Engineer: The starting design is a nanobody against a DUF6894 domain-containing protein from an unclassified Rhizobium.

Target: MHGASMPLFFFNLRRQERHEIDHEGIAFDTLEDAREDAVNSLREIVADELRAGRSVDLTAIEIADNRGEIVAVVTIEEAVLKPLSEGAA

Nanobody: QVQLQESGGGLVQAGGSLRLSCAASERTISDYHVGWFRQGPGKEREFAAAISWSGVTTYYADSVKGRFTISRDNDKNTVYLQMNSLKPDDTAVYYCAARDGISAYRLKRPSGALYWGQGTQVTVSS

Backbone model:
Amino acid sequence: MHGASMPLFFFNLRRQERHEIDHEGIAFDTLEDAREDAVNSLREIVADELRAGRSVDLTAIEIADNRGEIVAVVTIEEAVLKPLSEGAA
Amino acid sequence: QVQLQESGGGLVQAGGSLRLSCAASERTISDYHVGWFRQGPGKEREFAAAISWSGVTTYYADSVKGRFTISRDNDKNTVYLQMNSLKPDDTAVYYCAARDGISAYRLKRPSGALYWGQGTQVTVSS
């Protein structure tokens, strides 16, 4: 058995008033790896926007497969808001 | 479309330091997340460090943490890699890499880079 090539995933940015479609994609071994990347990417975007003094209007990253099907969604609530409340506990 | 220019490579003794620089064409470095990759003899190109467009977020490979520091000065159109406590295993061609959009986190893999410099040789002698 030979290893398969890594599948390609697309990270679309959901903002309050628009979607930004990822036309490039990036390869991951698994969807779980792609979800981890999306969580870290979302956290980074929020941190950069906050430090720059900008309004953060990003609400989620949608992960699509190479057929365009949404296979996961990472929300600001789960990636940012829940960790903040848990740290305050 | 952006062109990246590395500088600062050279020969250095183990324990020494070097600072690499990366500049973007038409003074556009501030539009980009930037990373440094390296390729040692007979090895695959591997991630070393990355910095977000604003400079707020940085990432390091475990092999360089504590010894290398990535920084940026957008007003001077430059990203730096300060390399301290150099070891012979740090010998490699070092590549500046960049991407717009998404995050600098993607630059932890070569496939996340959209633009590449030509590379600069760093040789660490024992």

How does it sit?

Analyst: With each chain numbered sequentially, CDR2 lies against the target's helical E44, D48 and R51. CDR3 touches the helix at D37, N40, S41 and E44, and reaches the target's strand residues F11 and I26 and loop residue E24. All structures and effects on binding here are computed, not measured.

Engineer: Is binding lost with Y59N?

Analyst: Yes, predicted binding declines. The binder's Y59 hydrogen-bonds to the target's E44 and rests against it. Asparagine makes no lasting contact, probably because it is too short. We keep the starting design.

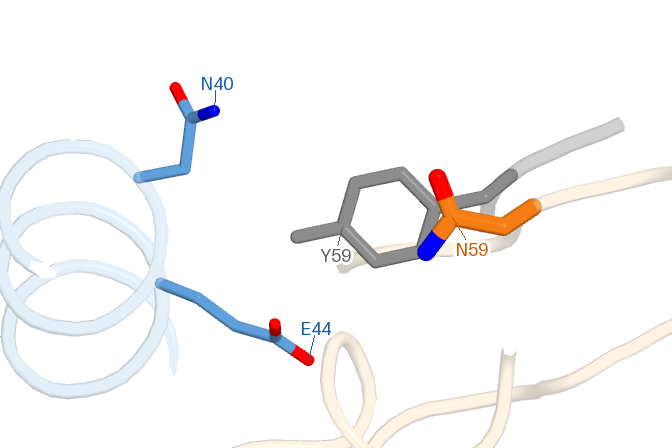
Y59N near the target's N40 and E44, with the old side chain gray, the new one orange and target residues blue. Here and below, any dashes link polar atoms that lie close in one sampled model; the discussion ignores those that don't recur across predictions.

Engineer: What is the expected effect of S103N/R106I/R109K?

Analyst: It is expected to diminish binding sharply. In CDR3, S103 hydrogen-bonds to the target's S41, R106 lies against F11 and I26, and R109 forms a salt bridge with D37. The variant has no reliable placement, so I can't single out a cause.

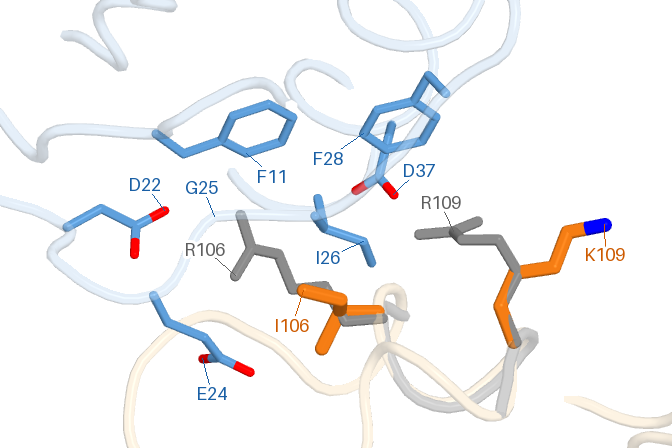
R106I/R109K overlaid on the earlier pose, near the target's F11, I26 and D37.

Engineer: Is S103A/A104R/R106L an improvement or a regression?

Analyst: A large predicted regression, with no dependable pose. Alanine removes the hydroxyl that bonds to the target's S41. The binder's A104 holds the target's E44 through a backbone hydrogen bond, so arginine may be too bulky that close in.

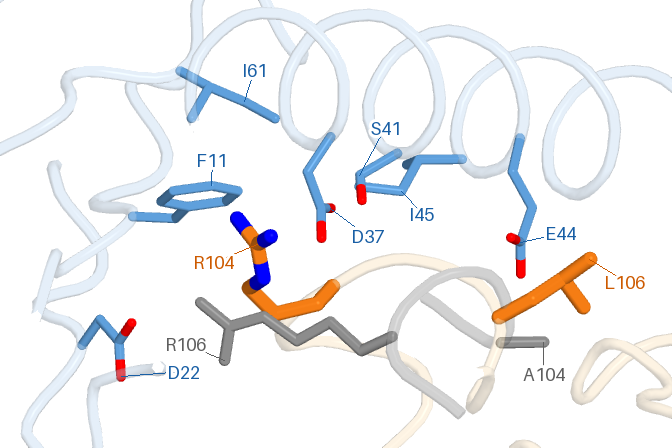
A104R/R106L overlaid on the earlier pose, near the target's F11, S41 and E44.

Engineer: What happens to binding with Y59D/S103D/Y105W?

Analyst: Predicted binding decreases steeply, and the placement is uncertain. Both aspartates replace residues touching the target's E44, which could repel them. Tryptophan also enlarges the binder's Y105, which sits against the target's D37 and N40.

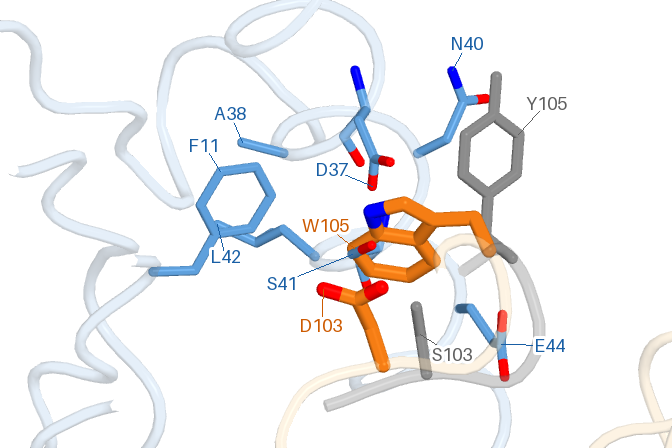
Y105W/S103D overlaid on the earlier pose, near the target's D37, N40, S41 and E44.

Engineer: Does G101R reduce affinity?

Analyst: No, it raises predicted affinity. This CDR3 glycine has no stable contact, whereas arginine forms a salt bridge with the target's E24, the likely source of the gain. The binder's W53 also gains a hydrogen bond to D48, though Y105 loses its bond to N40. This becomes the best design so far.

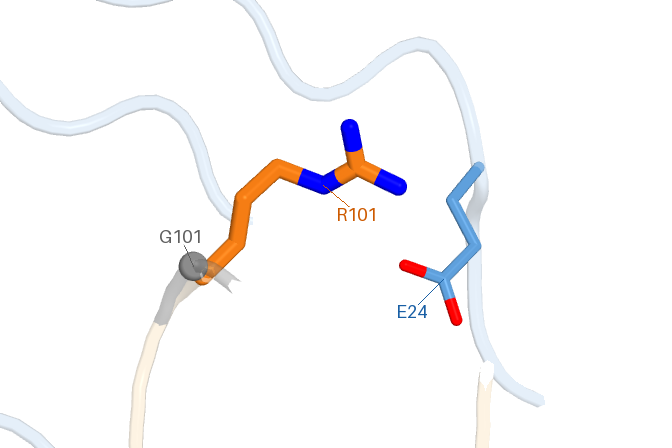
G101R beside the target's E24.

Engineer: Is binding lost with R99Y/A104R/R106F on top of that?

Analyst: Yes, predicted binding declines heavily, leaving no trustworthy pose. The binder's R99 pairs with the target's E24, and R106 now pairs with D37. Aromatic rings can't replace those salt bridges, and A104R may again crowd the helix.

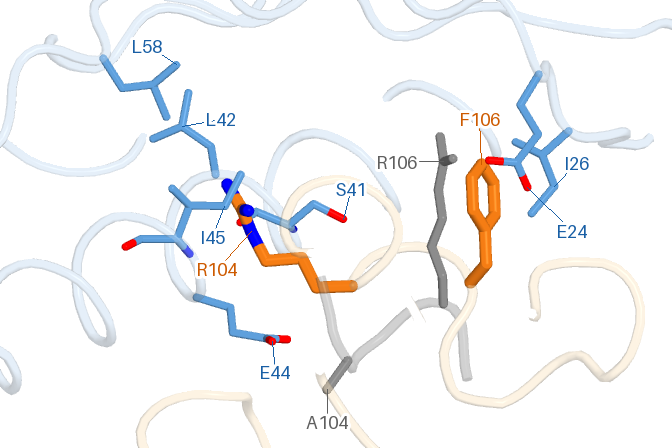
R106F/A104R overlaid on the earlier pose, near the target's E24, I26 and E44.

Engineer: What should I expect from G55E/Y59A/R106Q?

Analyst: Much weaker predicted binding, without a settled pose. The binder's G55 only grazes the target's D48. Alanine removes Y59's hydrogen bond to E44, and glutamine removes the charge R106 offers D37. Either loss could contribute.

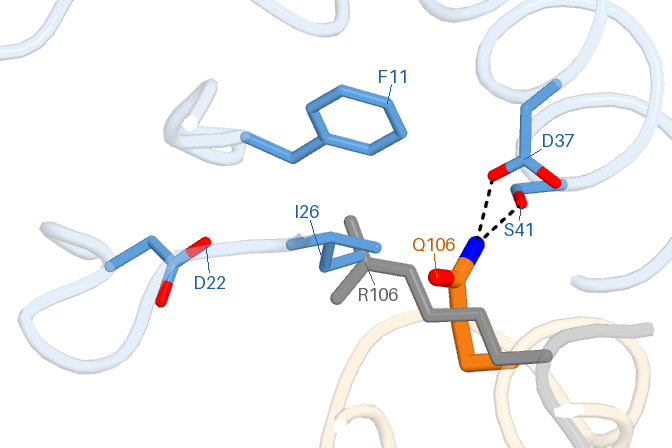
R106Q near the target's F11, I26 and D37.

Engineer: How does S52L/V56L/R99W compare with the best design so far?

Analyst: It is a major predicted regression, with no clear placement. The binder's S52 hydrogen-bonds to the target's D48, and V56 nestles against A47, D48 and R51. Leucines remove that bond and may overfill the space, while tryptophan gives up R99's salt bridge to E24.

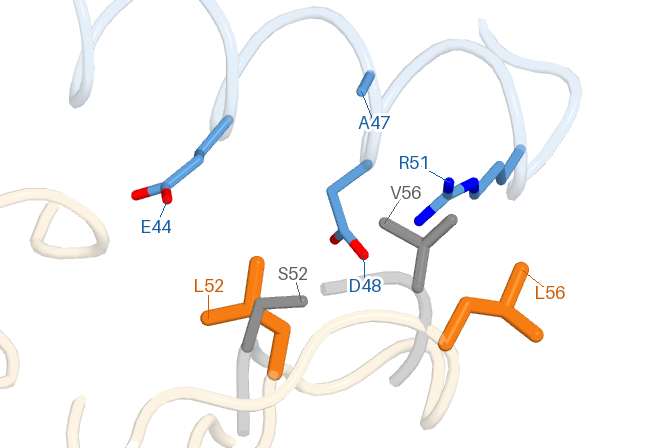
V56L/S52L near the target's E44, A47, D48 and R51.

Engineer: Suppose I introduce Y59A/Y105L/R106S. What happens?

Analyst: Predicted binding falls a long way, and no convincing pose emerges. Three large side chains shrink, plausibly stripping contact from the target's E44, D37, N40, F11 and I26 at once.

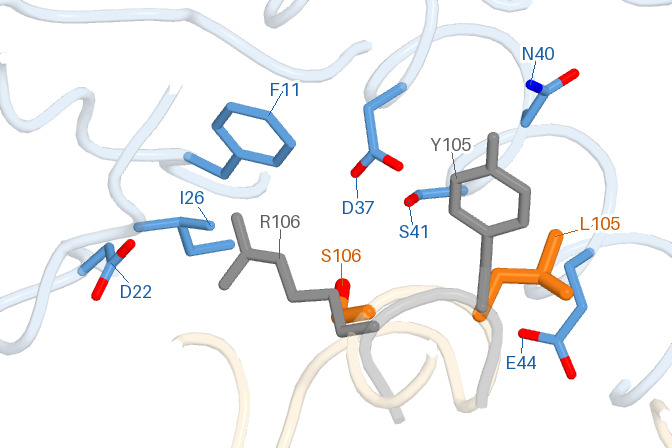
Y105L/R106S near the target's F11, I26, D37 and N40.

Engineer: Does I102L reduce affinity?

Analyst: No, it leaves predicted affinity about as is. Both side chains lie against the target's hydrophobic F11 and L13, and leucine also touches S41. The patch seems to accept either shape. We keep the G101R design.

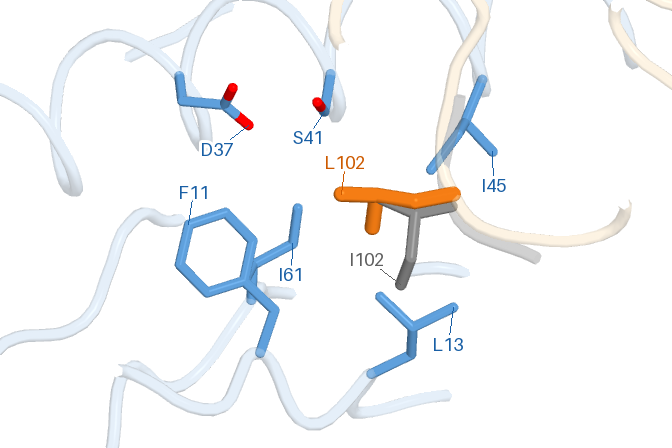
I102L near the target's F11, L13 and S41.

Engineer: Is binding lost with G55D/I102L/Y105H?

Analyst: No, the prediction is a gain, and all three changes carry forward. Where tyrosine rests on the target's D37 and N40, histidine hydrogen-bonds to D37, keeping the backbone bond to E44. The binder's D55 only brushes D48, as glycine does, and L102 touches L13 but not F11. Since I102L alone is neutral, histidine's new bond is a plausible explanation, but it isn't isolated.

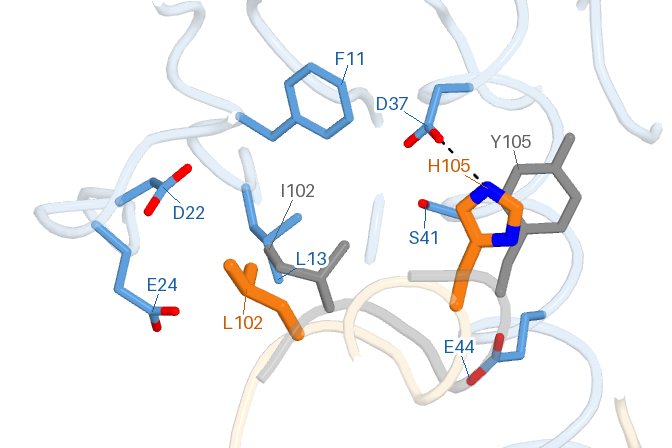
Y105H/I102L near the target's L13, D37 and E44.

Engineer: What is the expected effect of S52T/S54Y/A104K?

Analyst: It is expected to diminish binding greatly, and the pose is unresolved. The binder's S52 and S54 both hydrogen-bond to the target's D48, and A104 sits close to E44. All three grow, so crowding against the helix is a reasonable guess.

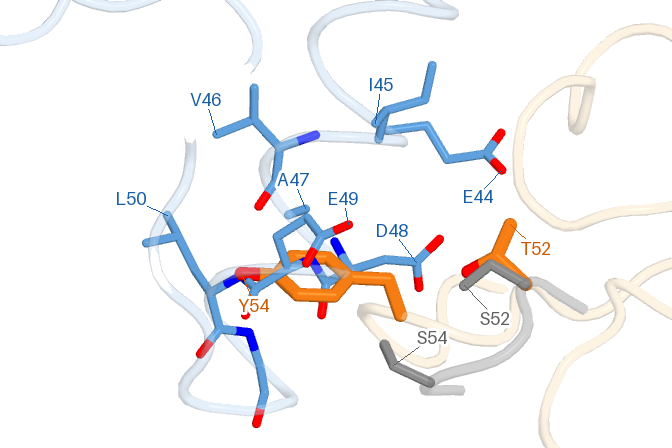
S54Y/S52T overlaid on the earlier pose, near the target's E44, D48 and R51.

Engineer: Is S54R/D55A/V56P an improvement or a regression?

Analyst: A large predicted regression. The binder's position 54 loses its hydrogen bonds to the target's D48 and puts a positive charge beside the target's own R54, which likely repels it. Proline loses valine's contacts with A47, D48 and R51, and A55 makes no lasting contact. The binder's W53 also comes away from D48 and A52.

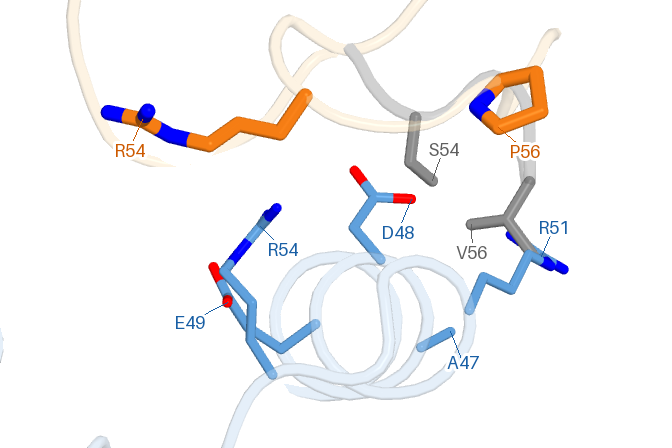
S54R/V56P near the target's A47, D48, R51 and R54.

Engineer: What happens to binding with W53N/S103K/R109F?

Analyst: Predicted binding decreases markedly, with no credible placement. Asparagine can't match the binder's W53 in covering the target's D48, A52 and R54. Lysine may not fit S103's spot by S41, and phenylalanine replaces R109 against I26. Their effects can't be separated.

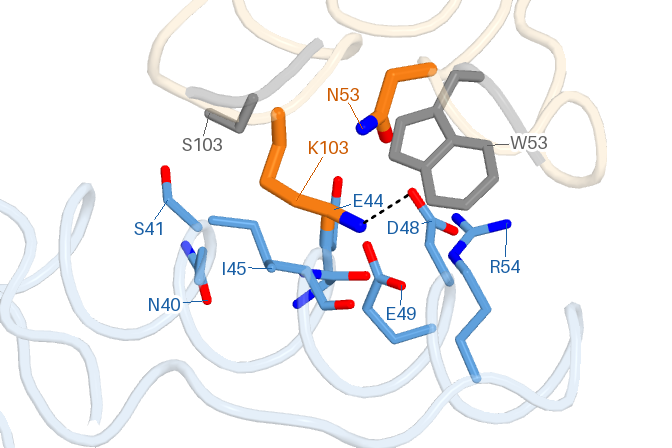
S103K/W53N near the target's S41, E44, D48 and R54.

Engineer: Does V34M/T57V/R106I reduce affinity?

Analyst: No, it raises predicted affinity, making this the best design so far. The binder's R106, by now paired with the target's D22 and E24, becomes an isoleucine against F11 and I26, which suits that hydrophobic patch. V57 rests on E44 as threonine does, and CDR1 position 34 has no stable target contact either way. The binder's D55 gains a salt bridge to R51, while R99 loses its bridge to E24.

No change earns the credit alone. R106I also appears in the much weaker S103N/R106I/R109K variant, so its partners or the surrounding design apparently matter.

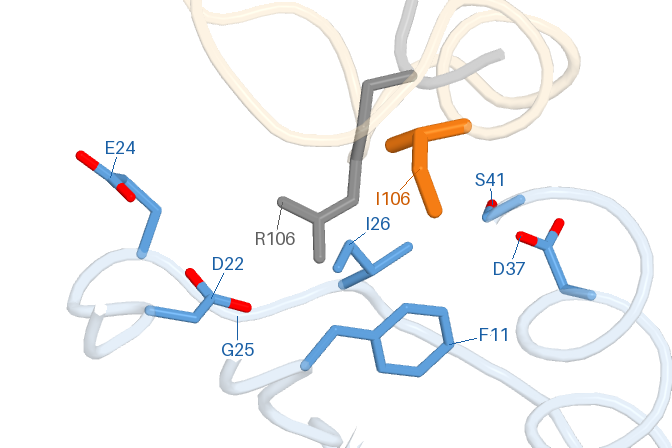
R106I near the target's F11, D22, E24 and I26.

Engineer: Is binding lost with L102V/H105R/L114D?

Analyst: Yes, predicted binding declines severely, and the pose is in doubt. Valine may fall short of the target's F11 and L13, arginine may not fit histidine's place by D37 and N40, and aspartate puts a negative charge where the binder's L114 touches E24.

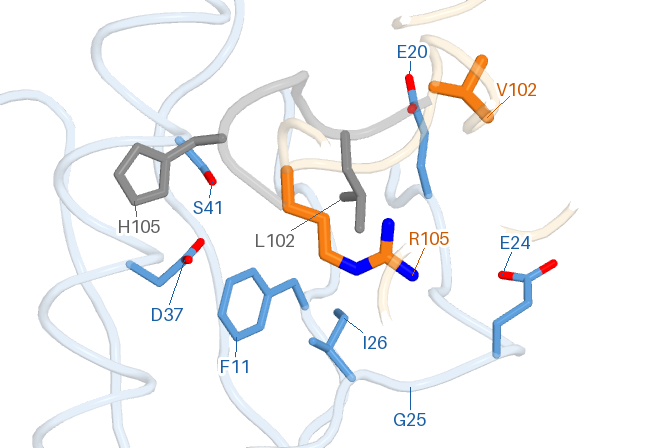
H105R/L102V overlaid on the earlier pose, near the target's F11, E24 and D37.

Engineer: Which design comes out best overall?

Analyst: The one carrying V34M/G55D/T57V/G101R/I102L/Y105H/R106I. It is predicted to bind far better than the start, with a confidently modelled interface.

Final sequence: QVQLQESGGGLVQAGGSLRLSCAASERTISDYHMGWFRQGPGKEREFAAAISWSDVVTYYADSVKGRFTISRDNDKNTVYLQMNSLKPDDTAVYYCAARDRLSAHILKRPSGALYWGQGTQVTVSS

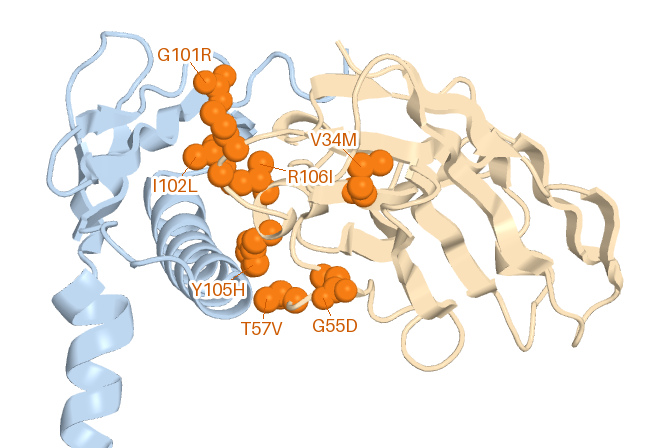
The final complex, with the target pale blue, the binder pale orange and side chains that differ from the start as orange spheres.

Engineer: What does this target want from a binder?

Analyst: Along the target's acidic helix, the predictions favor hydrogen bonding from the binder: small serines at 52 and 54 for D48 and at 103 for S41, tyrosine at 59 for E44, and histidine at 105 for D37. The binder's W53 and V56 supply packing, and A104 stays small, its backbone bonded to E44.

They also favor hydrophobic side chains over the target's F11, L13 and I26, with leucine or isoleucine at 102 and, in the final setting, isoleucine at 106. Opposite charges pair up too: the binder's R101 with E24, R109 with D37, and D55 with R51.

They disfavor shortening Y59 to asparagine. More tentatively, since these changes come in groups, avoid bulk at binder positions 52, 54, 103 and 104, acids facing the target's E24 or E44, and positive charge beside the target's R54.